Scientist: The target is an NHL repeat containing protein from Rotaria magnacalcarata, possibly just one domain of it, and the binder is a nanobody.

Target sequence: MDNLRYLYVSDTGKYEVRKYQLKDKNGTLVAGGNGQGNGINQLHTPTYIYVDQQQNVYVSDSSNHRVMCCTQGAKQGSVIVGGNGSGAAANQFNGSGALNFDQHGNLYVVDFLNFRVQRFSLK

Starting nanobody: QVQLAESGGGLVQPGGSLRLSCSASGGIFSGSALGWYRQAPGKQRELVASIYDIGYVLTNYADSVKGRFTISRDNVEKRVYLEMNNLKPEDTAVYYCNAFKNFELYWGQGTQVTVSS

Structure prediction before any mutation:
Amino acid sequence: MDNLRYLYVSDTGKYEVRKYQLKDKNGTLVAGGNGQGNGINQLHTPTYIYVDQQQNVYVSDSSNHRVMCCTQGAKQGSVIVGGNGSGAAANQFNGSGALNFDQHGNLYVVDFLNFRVQRFSLK
Amino acid sequence: QVQLAESGGGLVQPGGSLRLSCSASGGIFSGSALGWYRQAPGKQRELVASIYDIGYVLTNYADSVKGRFTISRDNVEKRVYLEMNNLKPEDTAVYYCNAFKNFELYWGQGTQVTVSS
């Protein structure tokens, strides 16, 4: 949820994330919405989201073992971290989970099935 | 108080089977990633299998146990299981149940599995 103007909702049953304004009962698609899958325009299990001040939407796509970033107006997302298959390597997750950024812009992602939290320095 | 308690270890011949059980109490079962690690003498503790329910049940296995071991959970009894089939001498270890919740790791006391003729 960002600064009181929008509500962002992940929908694991529809494989999408939508944002809603007051009086907008249908919302606007911001990620996924192209069926269940691992393509850059798809999501499998969008569990956790983070929205930055530029309204970029970061989605933990848990069953695809990746974090997607979807910029406002984009037709598809970008894989920010993970997406290299399930595993325990530094560039992999087994079930990506909750995510957040610290004050220096480092991304922290829970890696559930590996029982760890990973930190990523993004540009 | 959080407690994890393992049972079901023992001595078995190569090719045999065992079922490990771990009871989880004190509120640790719900919302946790749950798993099994093992530690053989002189080796570091290694992940064997893990399970988590995010609306879908996700599982993970070490390559050395894929196709032989199965992790499962019982939400009513708050237990996690490891079914071990076609056991090999290299599976001999102390097996530990673990849980991960709220950025904390919890461990059981371990149960010995010995595979020997």
């Amino acid at each position: 949820m960002d600064n009181l103007r929008y509500l962002y909702v992940s929908d694991t049953g529809k494989y999408e994330v939508r944002k809603y304004q007051l009086k907008d009962k249908n919302g606007t698609l911001v990620a996924g919405g192209n069926g269940q899958g691992n393509g850059i325009n798809q999501l499998h299990t969008p569990t956790y989201i983070y929205v930055d001040q530029q309204q970029n939407v970061y989605v933990s796509d848990s069953s695809n073992h990746r974090v997607m970033c979807c910029t406002q107006g984009a037709k598809q997302g970008s894989v920010i971290v993970g997406g290299n298959g399930s595993g325990a390597a530094a560039n992999q997750f087994n079930g990506s989970g909750a995510l957040n950024f610290d004050q220096h812009g480092n991304l922290y992602v829970v890696d559930f099935l590996n029982f760890r939290v990973q930190r990523f320095s993004l540009k | 108080q959080v407690q994890l308690a393992e049972s079901g270890g023992g001595l078995v011949q190569p090719g045999g089977s065992l079922r490990l059980s771990c009871s989880a109490s004190g509120g640790i079962f719900s919302g946790s990633a749950l798993g099994w690690y093992r530690q053989a003498p002189g080796k570091q503790r290694e992940l064997v299998a893990s399970i988590y329910d995010i609306g879908y049940v996700l599982t993970n296995y070490a390559d050395s146990v894929k196709g032989r071991f199965t992790i499962s959970r019982d939400n009513v009894e708050k237990r996690v299981y490891l079914e071990m089939n076609n056991l090999k001498p290299e599976d001999t270890a102390v097996y530990y149940c673990n849980a991960f919740k709220n950025f904390e790791l919890y461990w059981g006391q371990g149960t010995q599995v010995t595979v020997s003729s």

Where is the site?

Colleague: It spans the target's helical residues S62, S63 and F112 to N114, strand residues including T47, Y48, V110 and F115, and loops around T45 and G95. Numbering is sequential along each chain, with no antibody scheme. The structures and every change in binding are predictions, not measurements.

Scientist: What does the swap F100→T in the binder's CDR3 do?

Colleague: The mutant ranks far lower. F100 lies against the target's F115, whereas threonine yields no reliable pose. A small polar side chain probably cannot replace that hydrophobic cover.

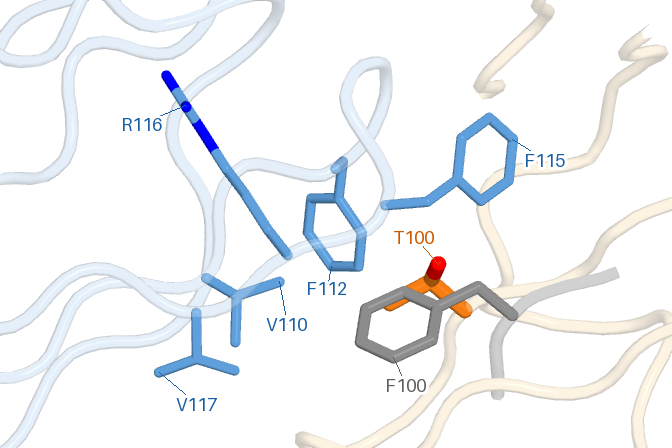
F100→T near target V110, F112 and F115, with the old side chain gray, the new one orange and target residues blue. Each close-up shows one of several predicted models, with close polar atoms joined by dashes; the text counts only contacts that most of the models share.

Scientist: And A33→V in CDR1?

Colleague: It comes out behind in the prediction. Alanine meets the target's F112 and F115. Valine's placement is uncertain, but its extra methyl groups may crowd those rings.

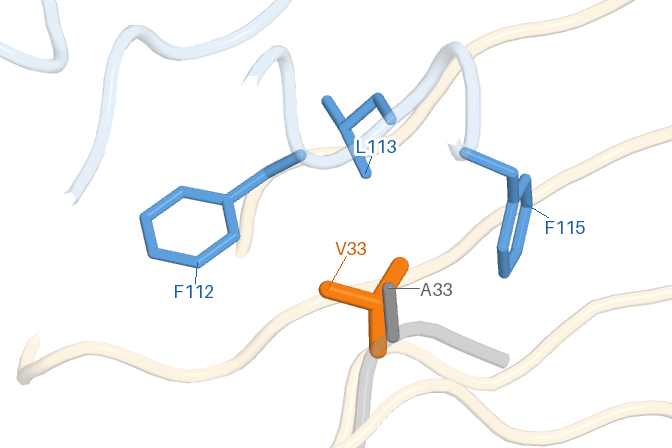
A33→V with target F112, L113 and F115.

Scientist: How about N98→F in CDR3?

Colleague: That ranks much lower. Asparagine touches the target's F115, and the mutant has no dependable pose. I suspect there is too little room for another ring.

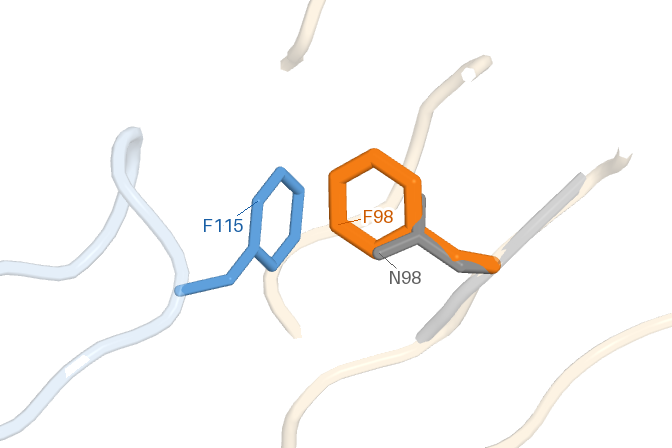
N98→F, overlaid on the parent's pose, with target F115.

Scientist: What about L105→Y, also in CDR3?

Colleague: It ranks lower. Leucine rests on the target's F115. Tyrosine's contacts cannot be trusted, though its broad, rigid ring may fit these surroundings less well.

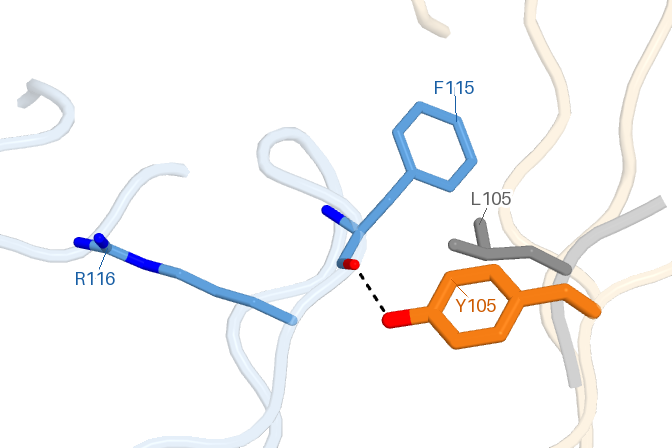
L105→Y with target F115 and R116.

Scientist: What happens with S50→M in CDR2?

Colleague: The mutant falls far behind in the prediction. Serine hydrogen-bonds to the backbone of target L113 and nestles against L113 and F115. Methionine is longer and lacks the hydroxyl, which may explain why no convincing pose emerges.

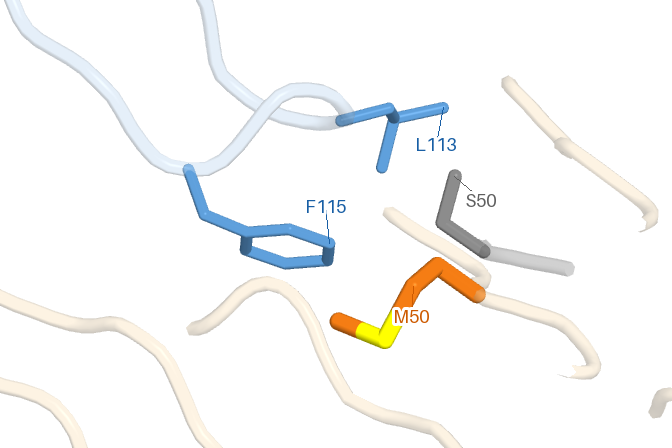
S50→M with target L113 and F115.

Scientist: And L58→Y in the same loop?

Colleague: It ranks below the parent sequence. Leucine contacts the target's S63. The mutant's pose is unclear, so a poorer fit for the ring is only a guess.

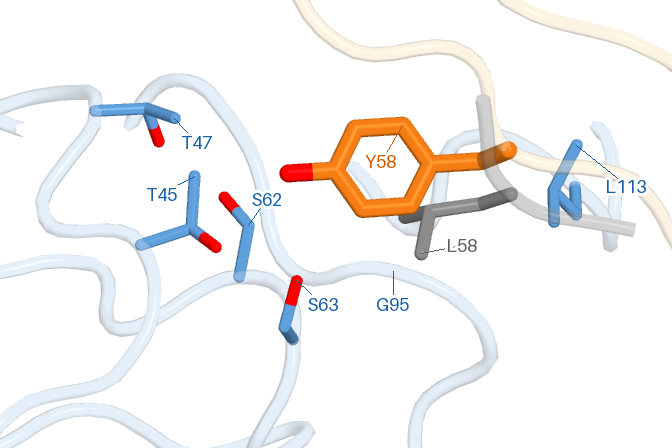
L58→Y with target S62, S63 and L113.

Scientist: How does N98→I fare?

Colleague: It ranks about level, so the parent sequence stays. Isoleucine touches the target's F115 as asparagine does. Binder Y56 shifts from target T45 to H44, and binder F100 reaches R116. Position 98 apparently tolerates a nonpolar side chain of modest size.

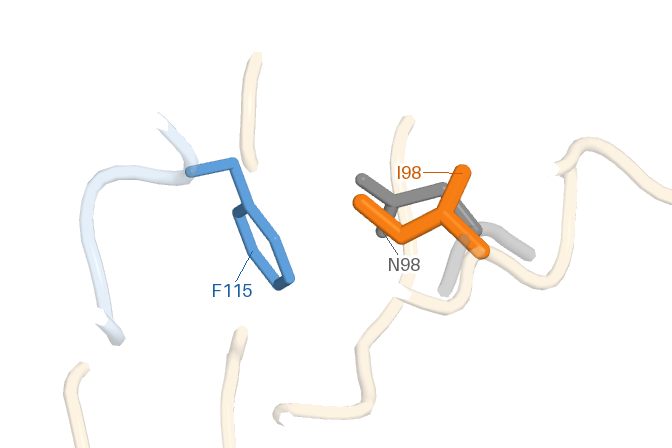
N98→I with target F115.

Scientist: What about G35→T in CDR1?

Colleague: That comes out far behind in the prediction. Glycine only grazes the target's F115, and the mutant cannot be placed reliably. Threonine may fill space the ring needs, or disturb the nanobody's own packing.

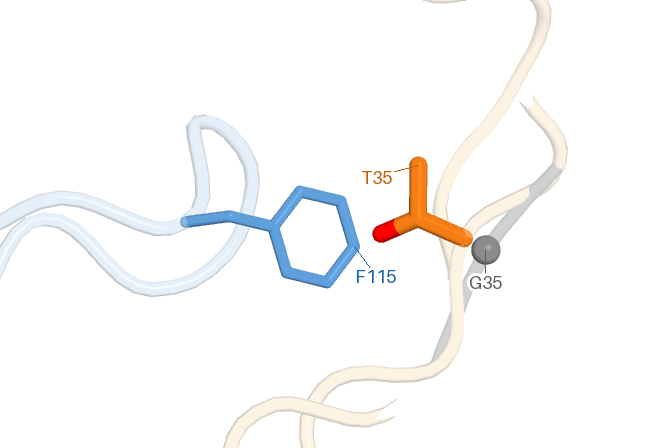
G35→T, overlaid on the parent's pose, with target F115.

Scientist: And A33→L?

Colleague: It ranks far lower, with no credible pose to replace alanine's fit against target F112 and F115. Leucine is larger than valine and costs more, suggesting a tight space.

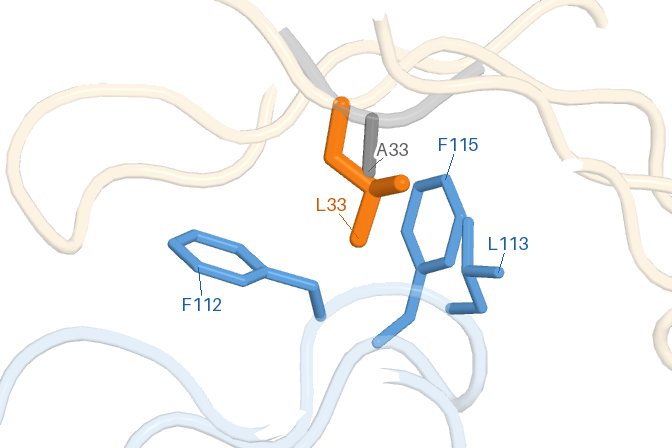
A33→L with target F112, L113 and F115.

Scientist: What does S50→T give?

Colleague: A much lower rank, and an unsettled pose. Threonine keeps a hydroxyl that could in principle bond to the target's L113 backbone, so its added methyl is the likely trouble.

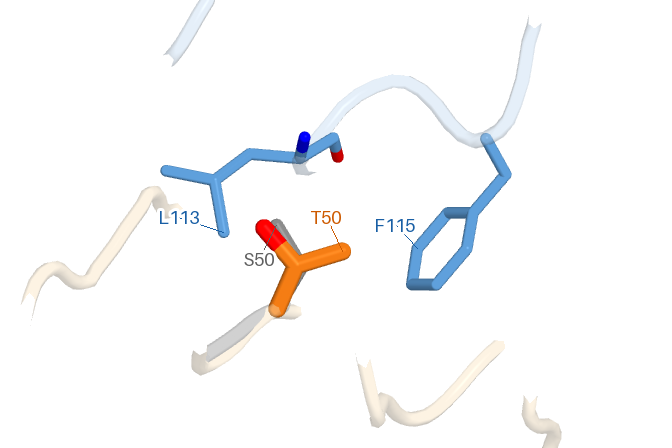
S50→T, overlaid on the parent's pose, with target L113 and F115.

Scientist: And S50→V?

Colleague: It lands far behind in the prediction, again without a trustworthy pose. Valine cannot make serine's hydrogen bond. All three replacements are bigger than serine, so crowding by target L113 and F115 could explain them together.

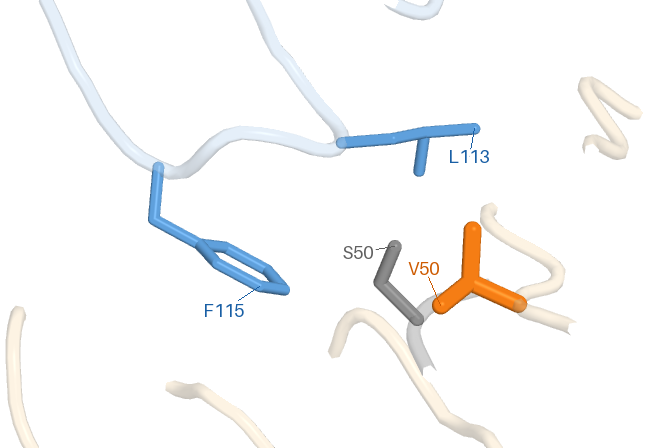
S50→V with target L113 and F115.

Scientist: How about Y52→W in CDR2?

Colleague: This mutant ranks higher and becomes the parent sequence. Tyrosine lies on the target's F112. Tryptophan keeps that contact and extends to Y48, S62, G95, S96 and L113, so its larger ring system seems to fill available space. Meanwhile, binder Y56 trades target T45 for H44, and binder F100 gains V110.

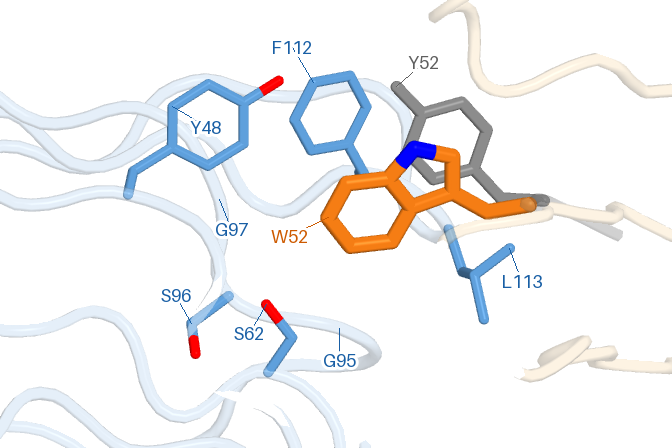
Y52→W with target Y48, S62, G95, S96, F112 and L113.

Scientist: What does L58→S do?

Colleague: It ranks far below the new parent sequence, where leucine touches target S63 and L113. Serine gives no firm pose. Given the tyrosine result, a medium-sized hydrophobic side chain seems to suit this spot.

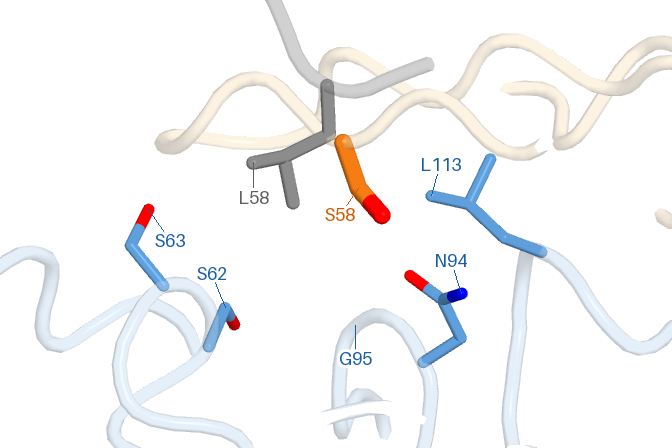
L58→S, overlaid on the parent's pose, with target S62, S63 and L113.

Scientist: And I54→P in CDR2?

Colleague: It comes out ahead in the prediction and is carried forward alongside W52. Both isoleucine and proline sit against target T45 and T47, so the contacts don't explain the gain. Proline restricts the backbone and might steady the loop.

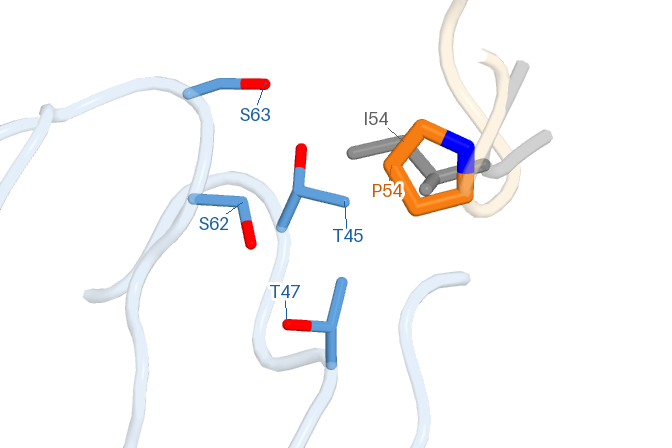
I54→P with target T45 and T47.

Scientist: What about L34→Q in CDR1?

Colleague: The rank is essentially unchanged, and the swap isn't kept. Either side chain merely brushes the target's F115, though neighbouring binder A33 loses its contact with that ring. Position 34 seems to contribute little directly.

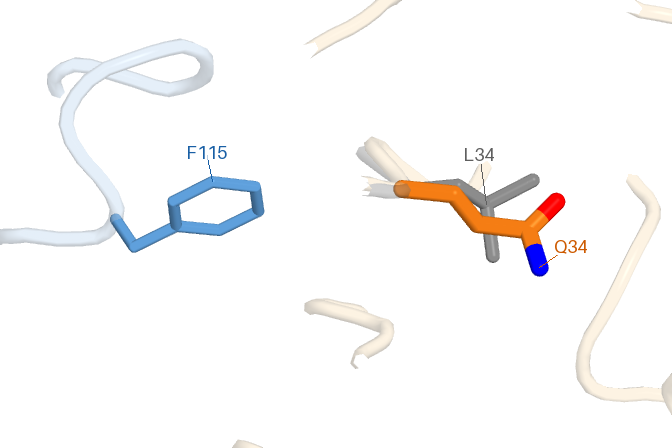
L34→Q with target F115.

Scientist: How does L105→F do?

Colleague: It ranks lower than the parent sequence. Phenylalanine meets the target's F115 just as leucine does, so the contacts offer no clear reason. As with tyrosine, a ring may sit awkwardly among these neighbours.

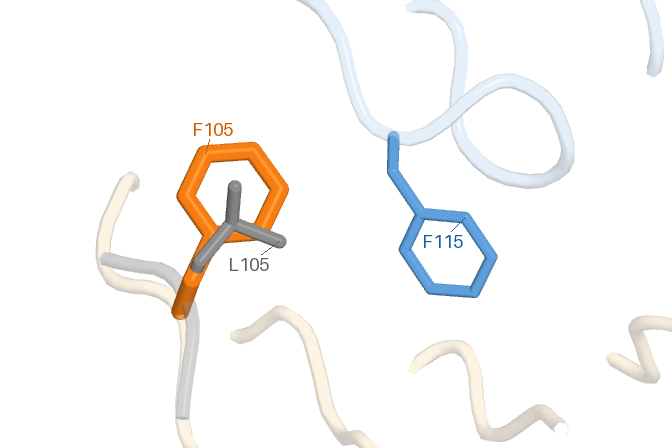
L105→F with target F115.

Scientist: And L34→F, F100→L and L105→F together?

Colleague: That mutant comes out ahead in the prediction, and all three swaps are kept. F34 still only skims the target's F115. L100 retains phenylalanine's contacts with target V110, F112 and F115, while F105 now reaches R116 and V117 as well as F115. Elsewhere, binder L47 gains target N114, binder F103 gains A98 and L99, and binder W52 loses L113. Perhaps the smaller L100 makes room for F105, which ranks lower alone, but no single swap can be credited.

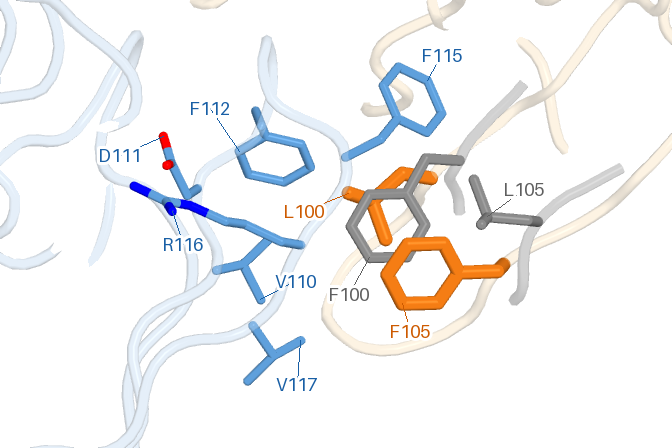
F100→L and L105→F with target V110, F112, F115, R116 and V117.

Scientist: Which design is best overall?

Colleague: That last mutant, carrying L34→F, Y52→W, I54→P, F100→L and L105→F. It ranks far higher than the start, with moderate confidence in its predicted interface.

Final nanobody: QVQLAESGGGLVQPGGSLRLSCSASGGIFSGSAFGWYRQAPGKQRELVASIWDPGYVLTNYADSVKGRFTISRDNVEKRVYLEMNNLKPEDTAVYYCNALKNFEFYWGQGTQVTVSS

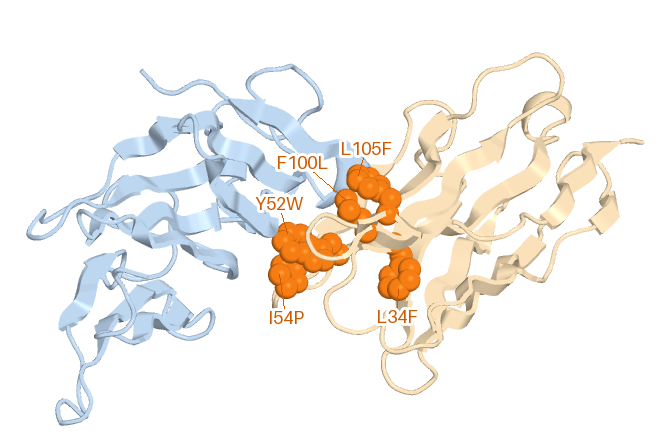
The final complex, with the target pale blue, the binder pale orange and side chains that differ from the start as orange spheres.

Scientist: So what does this target want from a binder?

Colleague: The predictions favor a close-fitting, largely hydrophobic pocket around its F115, built from binder A33, Y37, L47, S50, N98, L100 and F105. Nearby, binder F103 covers target V110 and V117. Binder S50 and N60 supply hydrogen bonds to the target's L113 backbone and N94, respectively, though N60, Y37, L47 and F103 are untested by swaps.

On the binder, the predictions favor small residues at 33, 35 and 50, a broad tryptophan at 52, proline at 54, leucine at 58 and a sizeable hydrophobic residue at 100. They argue against added bulk at 33, 35 or 50, phenylalanine at 98, serine or tyrosine at 58, and threonine at 100. A ring at 105 is disfavored as a lone swap, and comes out ahead only in combination with F34 and L100.